Target, the ribonuclease VapC from Planctomycetota (possibly a single domain of it): MAIVIDASATLSWLFGEDDPGEWIENHLQAGRLIAPSLWQLEVAHAVLKKERQRHLTRQQADSFLGLLDALPIEIVPPPLRTLQQIAVVARPHQLSAYDATYLDLVIRRQAELLTLDQNLRDAARRLGIPLIEKST

Starting binder, a nanobody (VHH): QVQLVESGGGLVQPGGRLRLSCAASGFRFSVLVMQWYRQSPGTERELVAAIAGNLSVTDYGDSVKGRFTISRDNAKTTVYLEMNSLKPEDTATYYCSAYQRGRFYWGRGTQVTVSS

The site was a largely helical face of the target, with hydrophobic W13, F15, F64, L67 and L71 among polar residues such as E22, E25, Q59 and S63. The starting nanobody met it with all three CDRs and part of its framework. Numbering is sequential along each chain and follows no antibody scheme.

Nothing was measured in a lab: all structures were predicted, and each effect was judged from the computed interface. Every mutant was built on the baseline, the best design up to that point, and compared with it.

## Mutant 1: Q35E/A52I

Owing to Q35E/A52I, the modelled complex strengthened. In CDR1, Q35 had only grazed target S63, whereas E35 hydrogen-bonded to it. In CDR2, I52 kept the alanine's contacts with target W13 and L67, probably filling that greasy space more fully. Binder L32 also settled against target W13 and L14, though binder V57 and Y99 lost some packing. Neither substitution could be credited alone, and both entered the baseline.

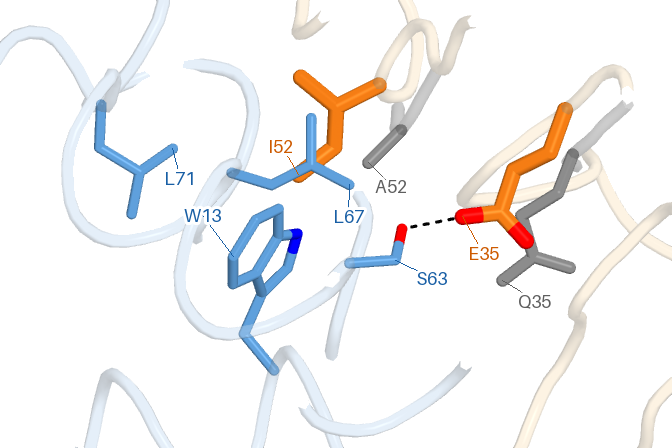
Q35E and A52I beside target W13, S63, L67 and L71, with old side chains in gray, new ones in orange and target residues in blue. In every panel, a dashed line is a polar contact in that particular model; the description keeps to bonds found in a majority of the models.

## Mutant 2: L55V/Y99W

Introducing L55V/Y99W decreased the binder's predicted affinity. In CDR2, L55 had rested on target E25, L28 and Q29, but the shorter valine reached only L28. In CDR3, W99 kept the tyrosine's hydrogen bond to the target L14 backbone and its contact with target F64, adding F15 and L56. Binder L32 and V33 lost their packing, so the larger ring may have gained at CDR1's expense. The baseline stood.

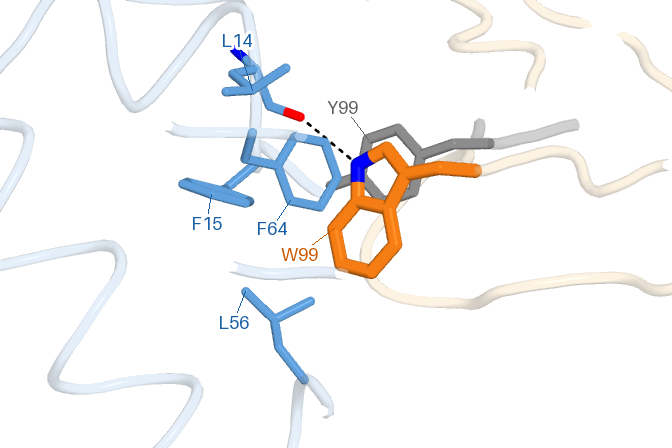
Y99W with target L14, F15, L56 and F64.

## Mutant 3: V57E/Y99F

Were the binder to take on V57E/Y99F, the predicted result would be a large loss of binding. No reliable pose emerged, so the new contacts were unknown. V57 in CDR2 had lain against target A70, a nonpolar spot likely to suit a carboxylate poorly, while Y99F removed the hydroxyl from a residue that had bonded to the target L14 backbone. Neither was kept.

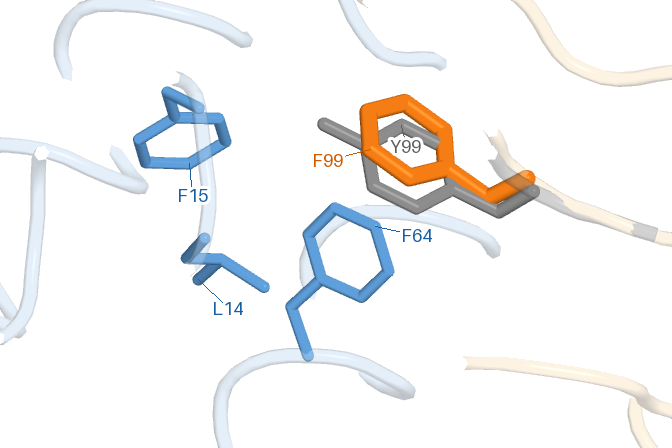
Y99F, overlaid on the baseline's pose, with target L14, F15 and F64.

## Mutant 4: A50Y/F104Y

What the A50Y/F104Y variant did to predicted binding was reduce it sharply, again without a trustworthy pose. A50 in CDR2 had sat against target L67, where a tyrosine may simply not have fitted. F104 in CDR3 had lain on target L56, Q60 and F64, and gained only a hydroxyl. Crowding at position 50 seemed the likelier cause, and the pair was dropped.

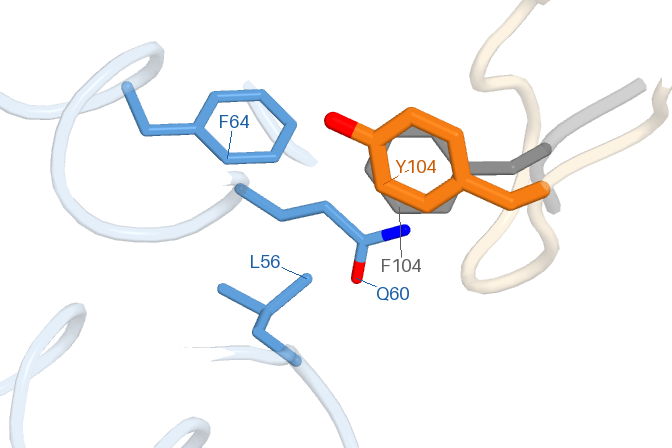
F104Y with target L56, Q60 and F64.

## Mutant 5: E35N/R101Y

With E35N/R101Y, the binder was predicted to bind less tightly. N35 preserved the hydrogen bond to target S63. In CDR3, Y101 still touched target E17 but lost the arginine's bond to that residue's backbone, along with a positive charge that probably suited this acidic loop. Binder R28 gained a salt bridge to target E22, while binder L32 and V33 lost their packing. The baseline was retained.

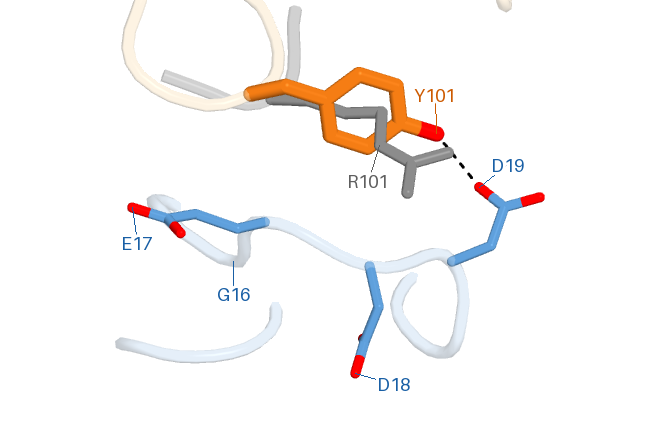
R101Y with target G16, E17, D18 and D19.

## Mutant 6: L55S/R101W

Owing to L55S/R101W, the computed complex weakened. S55 traded the leucine's packing on target E25, L28 and Q29 for a backbone hydrogen bond to E25. W101 found no lasting partner, and binder Y99 lost its bond to target L14. An aromatic ring again seemed a poor replacement for arginine beside target E17, though the serine may have contributed. Both were discarded.

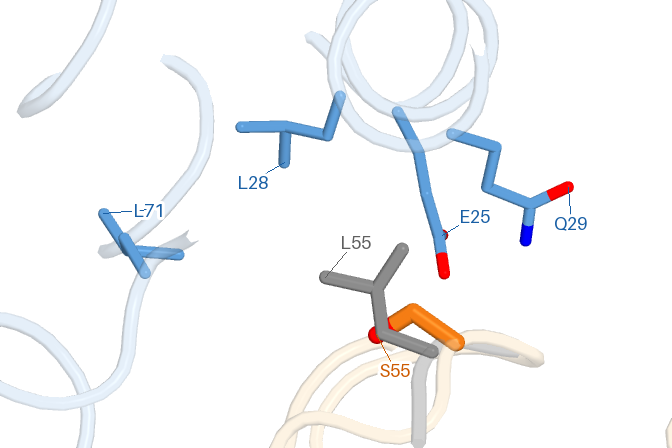
L55S with target E25, L28, Q29 and L71.

## Mutant 7: I52M/Y99F

Introducing I52M/Y99F lowered the predicted affinity. M52 touched the same target residues as isoleucine, W13 and L67. F99 gave up the hydrogen bond to the target L14 backbone but added target F15 to its contact with F64. The lost bond or the more flexible methionine could have been responsible, and the contacts did not distinguish them. The baseline stayed.

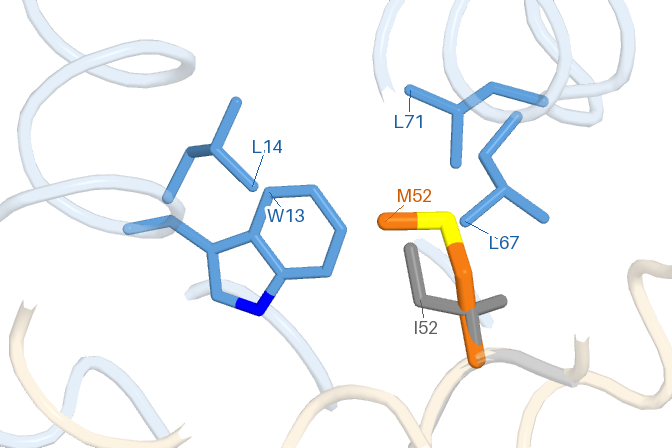
I52M with target W13, L14, L67 and L71.

## Mutant 8: L55N/V57M

Were the binder to adopt L55N/V57M, the model would expect a loss of binding. N55 kept none of the leucine's contacts, and M57 left target A70 for W13, L71 and P72. Binder N54 and Y99 lost their hydrogen bonds to target Q29 and L14, although binder R101 gained one to the target G16 backbone. The longer methionine may have shifted how the binder sat. Neither substitution was carried forward.

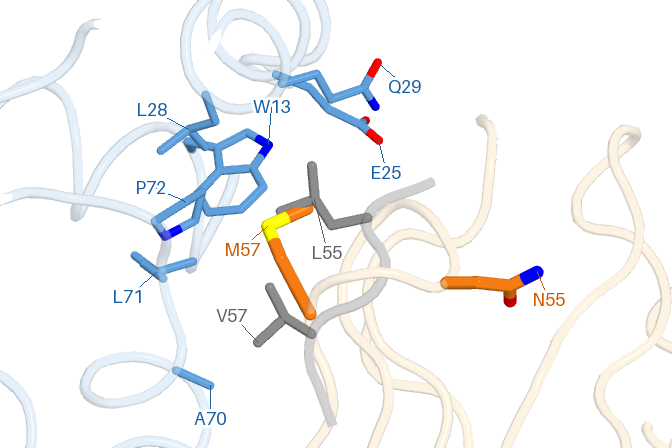
L55N and V57M with target W13, E25, L28, Q29, A70, L71 and P72.

## Mutant 9: A50I/R101S

The effect of A50I/R101S on predicted binding was a steep reduction. I50 touched target S63 as well as L67, but binder D59 came away from target G66, perhaps pushed off by the added bulk. S101 merely brushed target G16 and lost the arginine's hold on target E17. Crowding and the missing anchor were both plausible causes, and the baseline was unchanged.

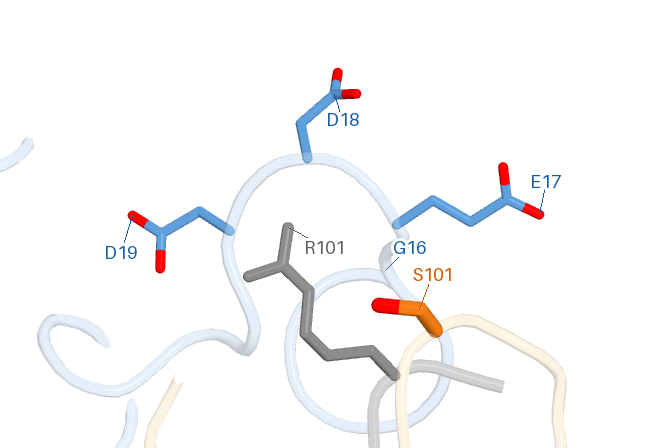
R101S with target G16, E17, D18 and D19.

## Mutant 10: L32I/D59N

With L32I/D59N, the binder appeared in the model to bind about as tightly as before. In CDR1, I32 kept target W13 but lost L14. In CDR2, the neutral N59 added target L67 to the aspartate's contact with G66, and binder V33 picked up target F64. Small gains and losses may have cancelled. The pair was not adopted.

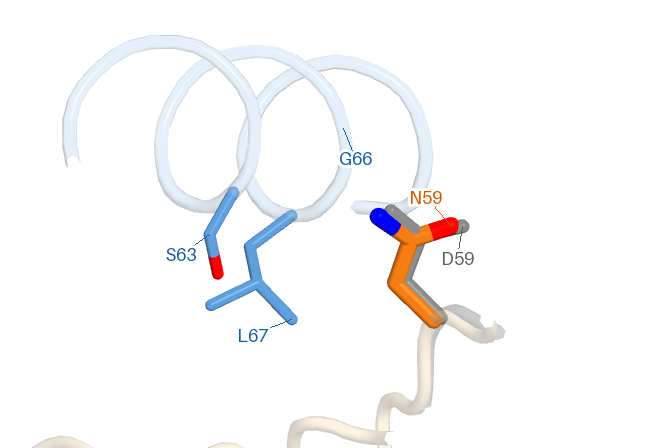
D59N with target S63, G66 and L67.

## Mutant 11: F29L/L55E

Owing to F29L/L55E, the predicted complex weakened greatly and had no dependable pose. F29 in CDR1 had made no lasting target contact, but a phenylalanine there commonly supports the loop from within. L55E put a negative charge where leucine had lain against target E25 and L28, inviting repulsion from the glutamate. Either could have done the damage, and both were dropped.

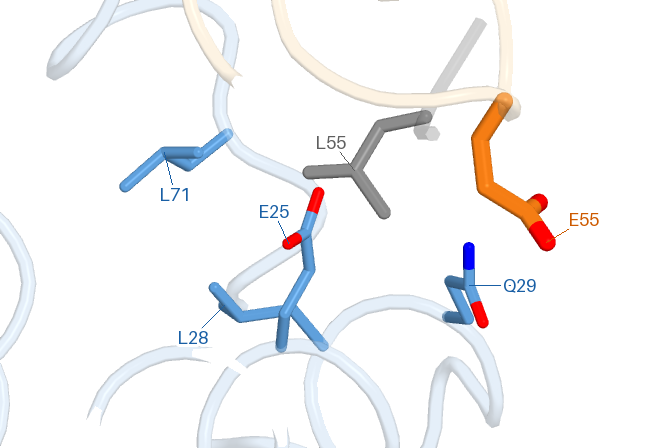
L55E, overlaid on the baseline's pose, with target E25, L28, Q29 and L71.

## Mutant 12: I52L/N54S

Introducing I52L/N54S left the predicted affinity essentially unchanged. L52 covered target W13 and L67 as isoleucine had, suggesting that either branched side chain could serve. Nearby in CDR2, N54 had made a backbone hydrogen bond to target Q29, whereas S54 bonded to target E25 through both backbone and side chain. The exchange brought no clear net gain, so the baseline stood.

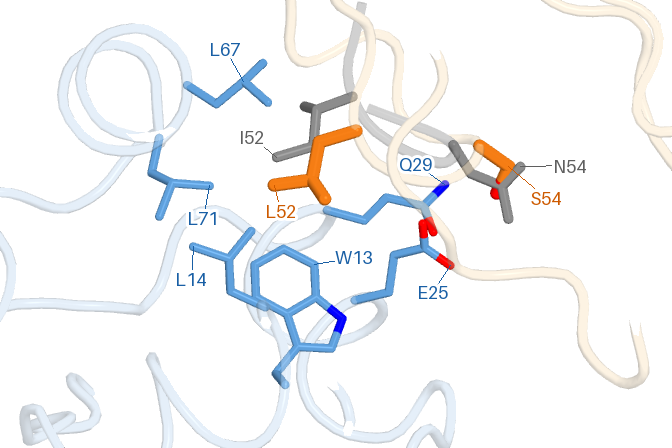
I52L and N54S with target W13, L14, E25, Q29, L67 and L71.

## Mutant 13: S30P/D59T

Were the binder to take on S30P/D59T, the predicted result would be improved binding. Position 30 in CDR1 had no persistent target contact before or after, so any benefit from proline was probably indirect, perhaps a stiffer loop. T59 lay against target L67 as well as G66, and an uncharged residue plausibly suited this nonpolar stretch of helix. N59 had made the same contacts without a gain, however, so they were not the whole explanation. Both substitutions joined the baseline.

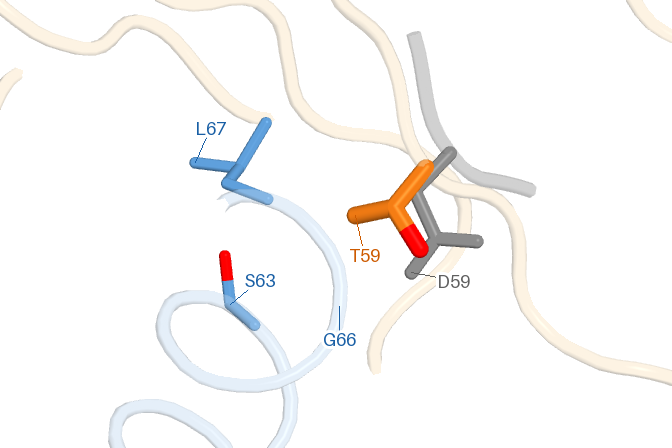
D59T with target S63, G66 and L67.

## Mutant 14: R101Y/F104E

What R101Y/F104E did to computed binding was cut it severely. Y101 lost the hydrogen bond to the target E17 backbone and lay against target D18 and P20 instead. E104 kept only target Q60, giving up the phenylalanine's contacts with L56 and F64. The earlier R101Y mutant had suffered less, which hinted that a charge on this hydrophobic patch was an added cost. Neither was kept.

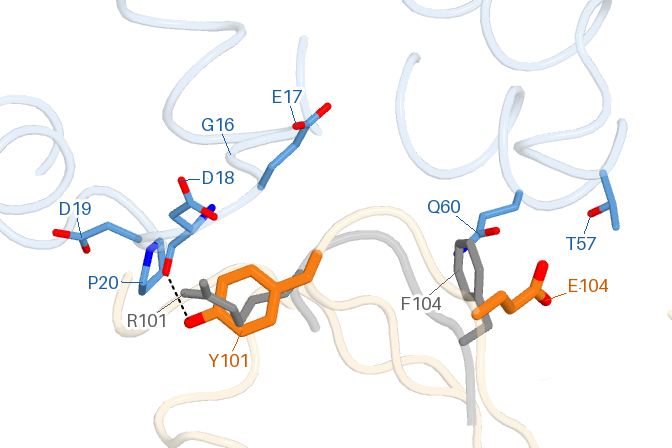
R101Y and F104E with target G16, E17, D18, D19, P20, T57 and Q60.

## Mutant 15: N54T/T59V

With N54T/T59V, the binder was expected to bind about as tightly as the baseline. N54 had only skimmed target E25 and Q29, while T54 hydrogen-bonded to both. V59 matched the threonine's contacts with target G66 and L67, suggesting that the hydroxyl was dispensable. Binder Y37 and L55 lost contact with target Q59 and W13, respectively, perhaps offsetting the new bonds. The baseline was retained.

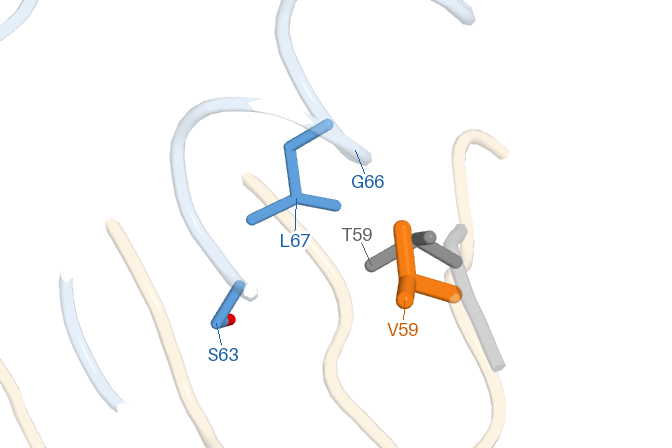
T59V with target S63, G66 and L67.

## Mutant 16: L55N/F104Y

After L55N/F104Y, the modelled complex held about as well as before. N55 abandoned target W13, L28 and Q29, and Y104 kept target L56 and Q60 but not F64. Binder K76 gained a salt bridge to target E25 and binder I52 reached target L14, which may have compensated for these and other packing losses. This tolerance pointed to A50Y and V57M as the likelier liabilities in mutants 4 and 8. The pair was not adopted.

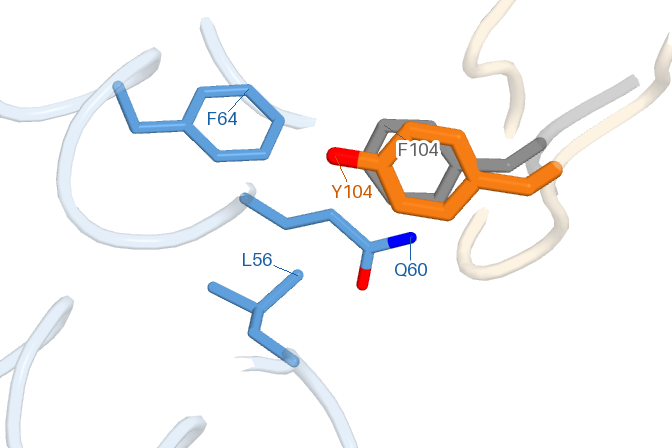
F104Y with target L56, Q60 and F64.

## Mutant 17: N54S/Y99F

Introducing N54S/Y99F increased the predicted affinity. S54, like the asparagine, only grazed target E25 and Q29. F99 lost the hydrogen bond to the target L14 backbone but nestled against target F15 as well as F64, an aromatic setting that plausibly favored a plain ring. Each substitution had appeared before without a gain, so the outcome seemed to depend on the partner or the updated background. Both entered the baseline.

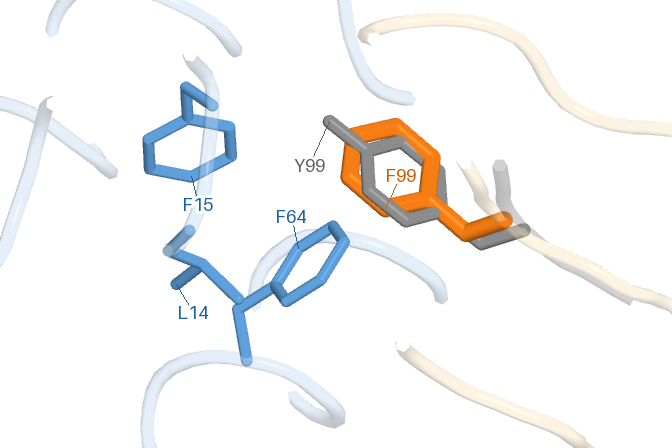
Y99F with target L14, F15 and F64.

## Mutant 18: L32P/T59D

Were the binder to acquire L32P/T59D, a large loss of binding would be predicted. P32 scarcely reached target W13 and L14, which the leucine had covered, and may have distorted CDR1. D59 kept target L67 but lost S63 and G66, returning a charge to that helix face. Scattered new contacts elsewhere did not make up the difference, and both substitutions were discarded.

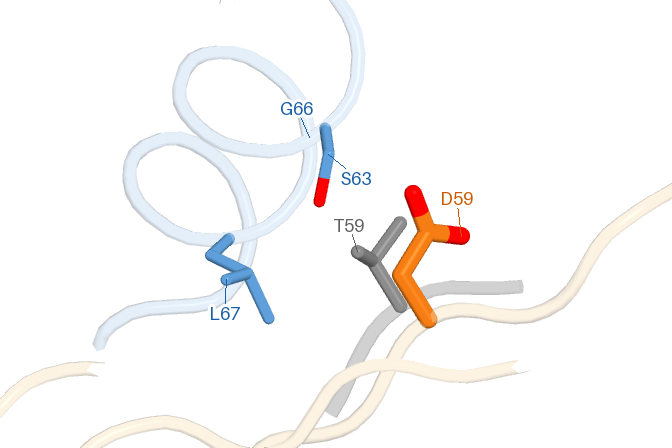
T59D with target S63, G66 and L67.

## The best design

Mutant 17 was the best overall, carrying S30P/Q35E/A52I/N54S/D59T/Y99F. Its interface was modelled with confidence, and its predicted binding was far better than the starting nanobody's.

Final binder: QVQLVESGGGLVQPGGRLRLSCAASGFRFPVLVMEWYRQSPGTERELVAAIIGSLSVTTYGDSVKGRFTISRDNAKTTVYLEMNSLKPEDTATYYCSAFQRGRFYWGRGTQVTVSS

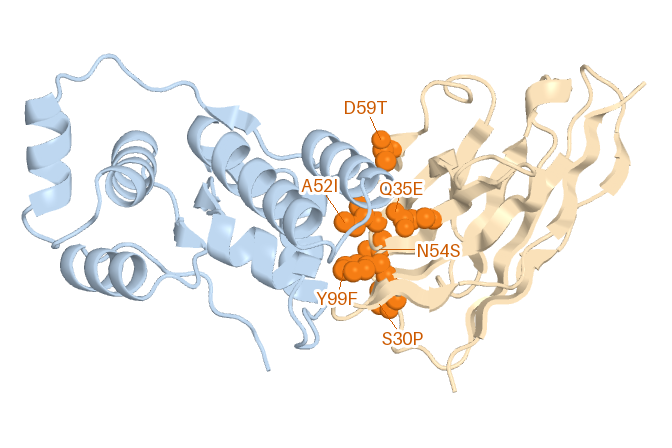
The whole final complex, with the target in pale blue, the binder in pale orange and the side chains that differ from the start as orange spheres.

## What the target wanted

Substitutions always came in pairs, so preferences at single positions remained inferences. The predictions favored compact hydrophobic side chains around target W13 and L67: binder L32, V33 and V57, isoleucine or leucine at 52, and a small alanine at 50. Beside target G66 and L67, they favored an uncharged, branched threonine or valine at binder position 59. In CDR3 they favored aromatic rings, with F99 on target F15 and F64, and F104 on target L56, Q60 and F64. Tyrosine was workable at both.

The favored polar contacts were binder E35 to target S63 and binder R101 to the backbone of target E17. Every mutant that replaced this arginine had weaker predicted binding. Binder position 54 accepted several small polar residues, and although L55 lay on target L28 and Q29, asparagine was tolerated there in one pairing.

The predictions argued against bulk at binder position 50, proline at 32 and acidic side chains at 55, 57, 59 or 104. Methionine at 52 or 57 and tryptophan at 99 also appeared only in weaker mutants. Extra hydrogen bonds at the rim did not by themselves improve predicted binding, which seemed to rest mainly on a close hydrophobic fit.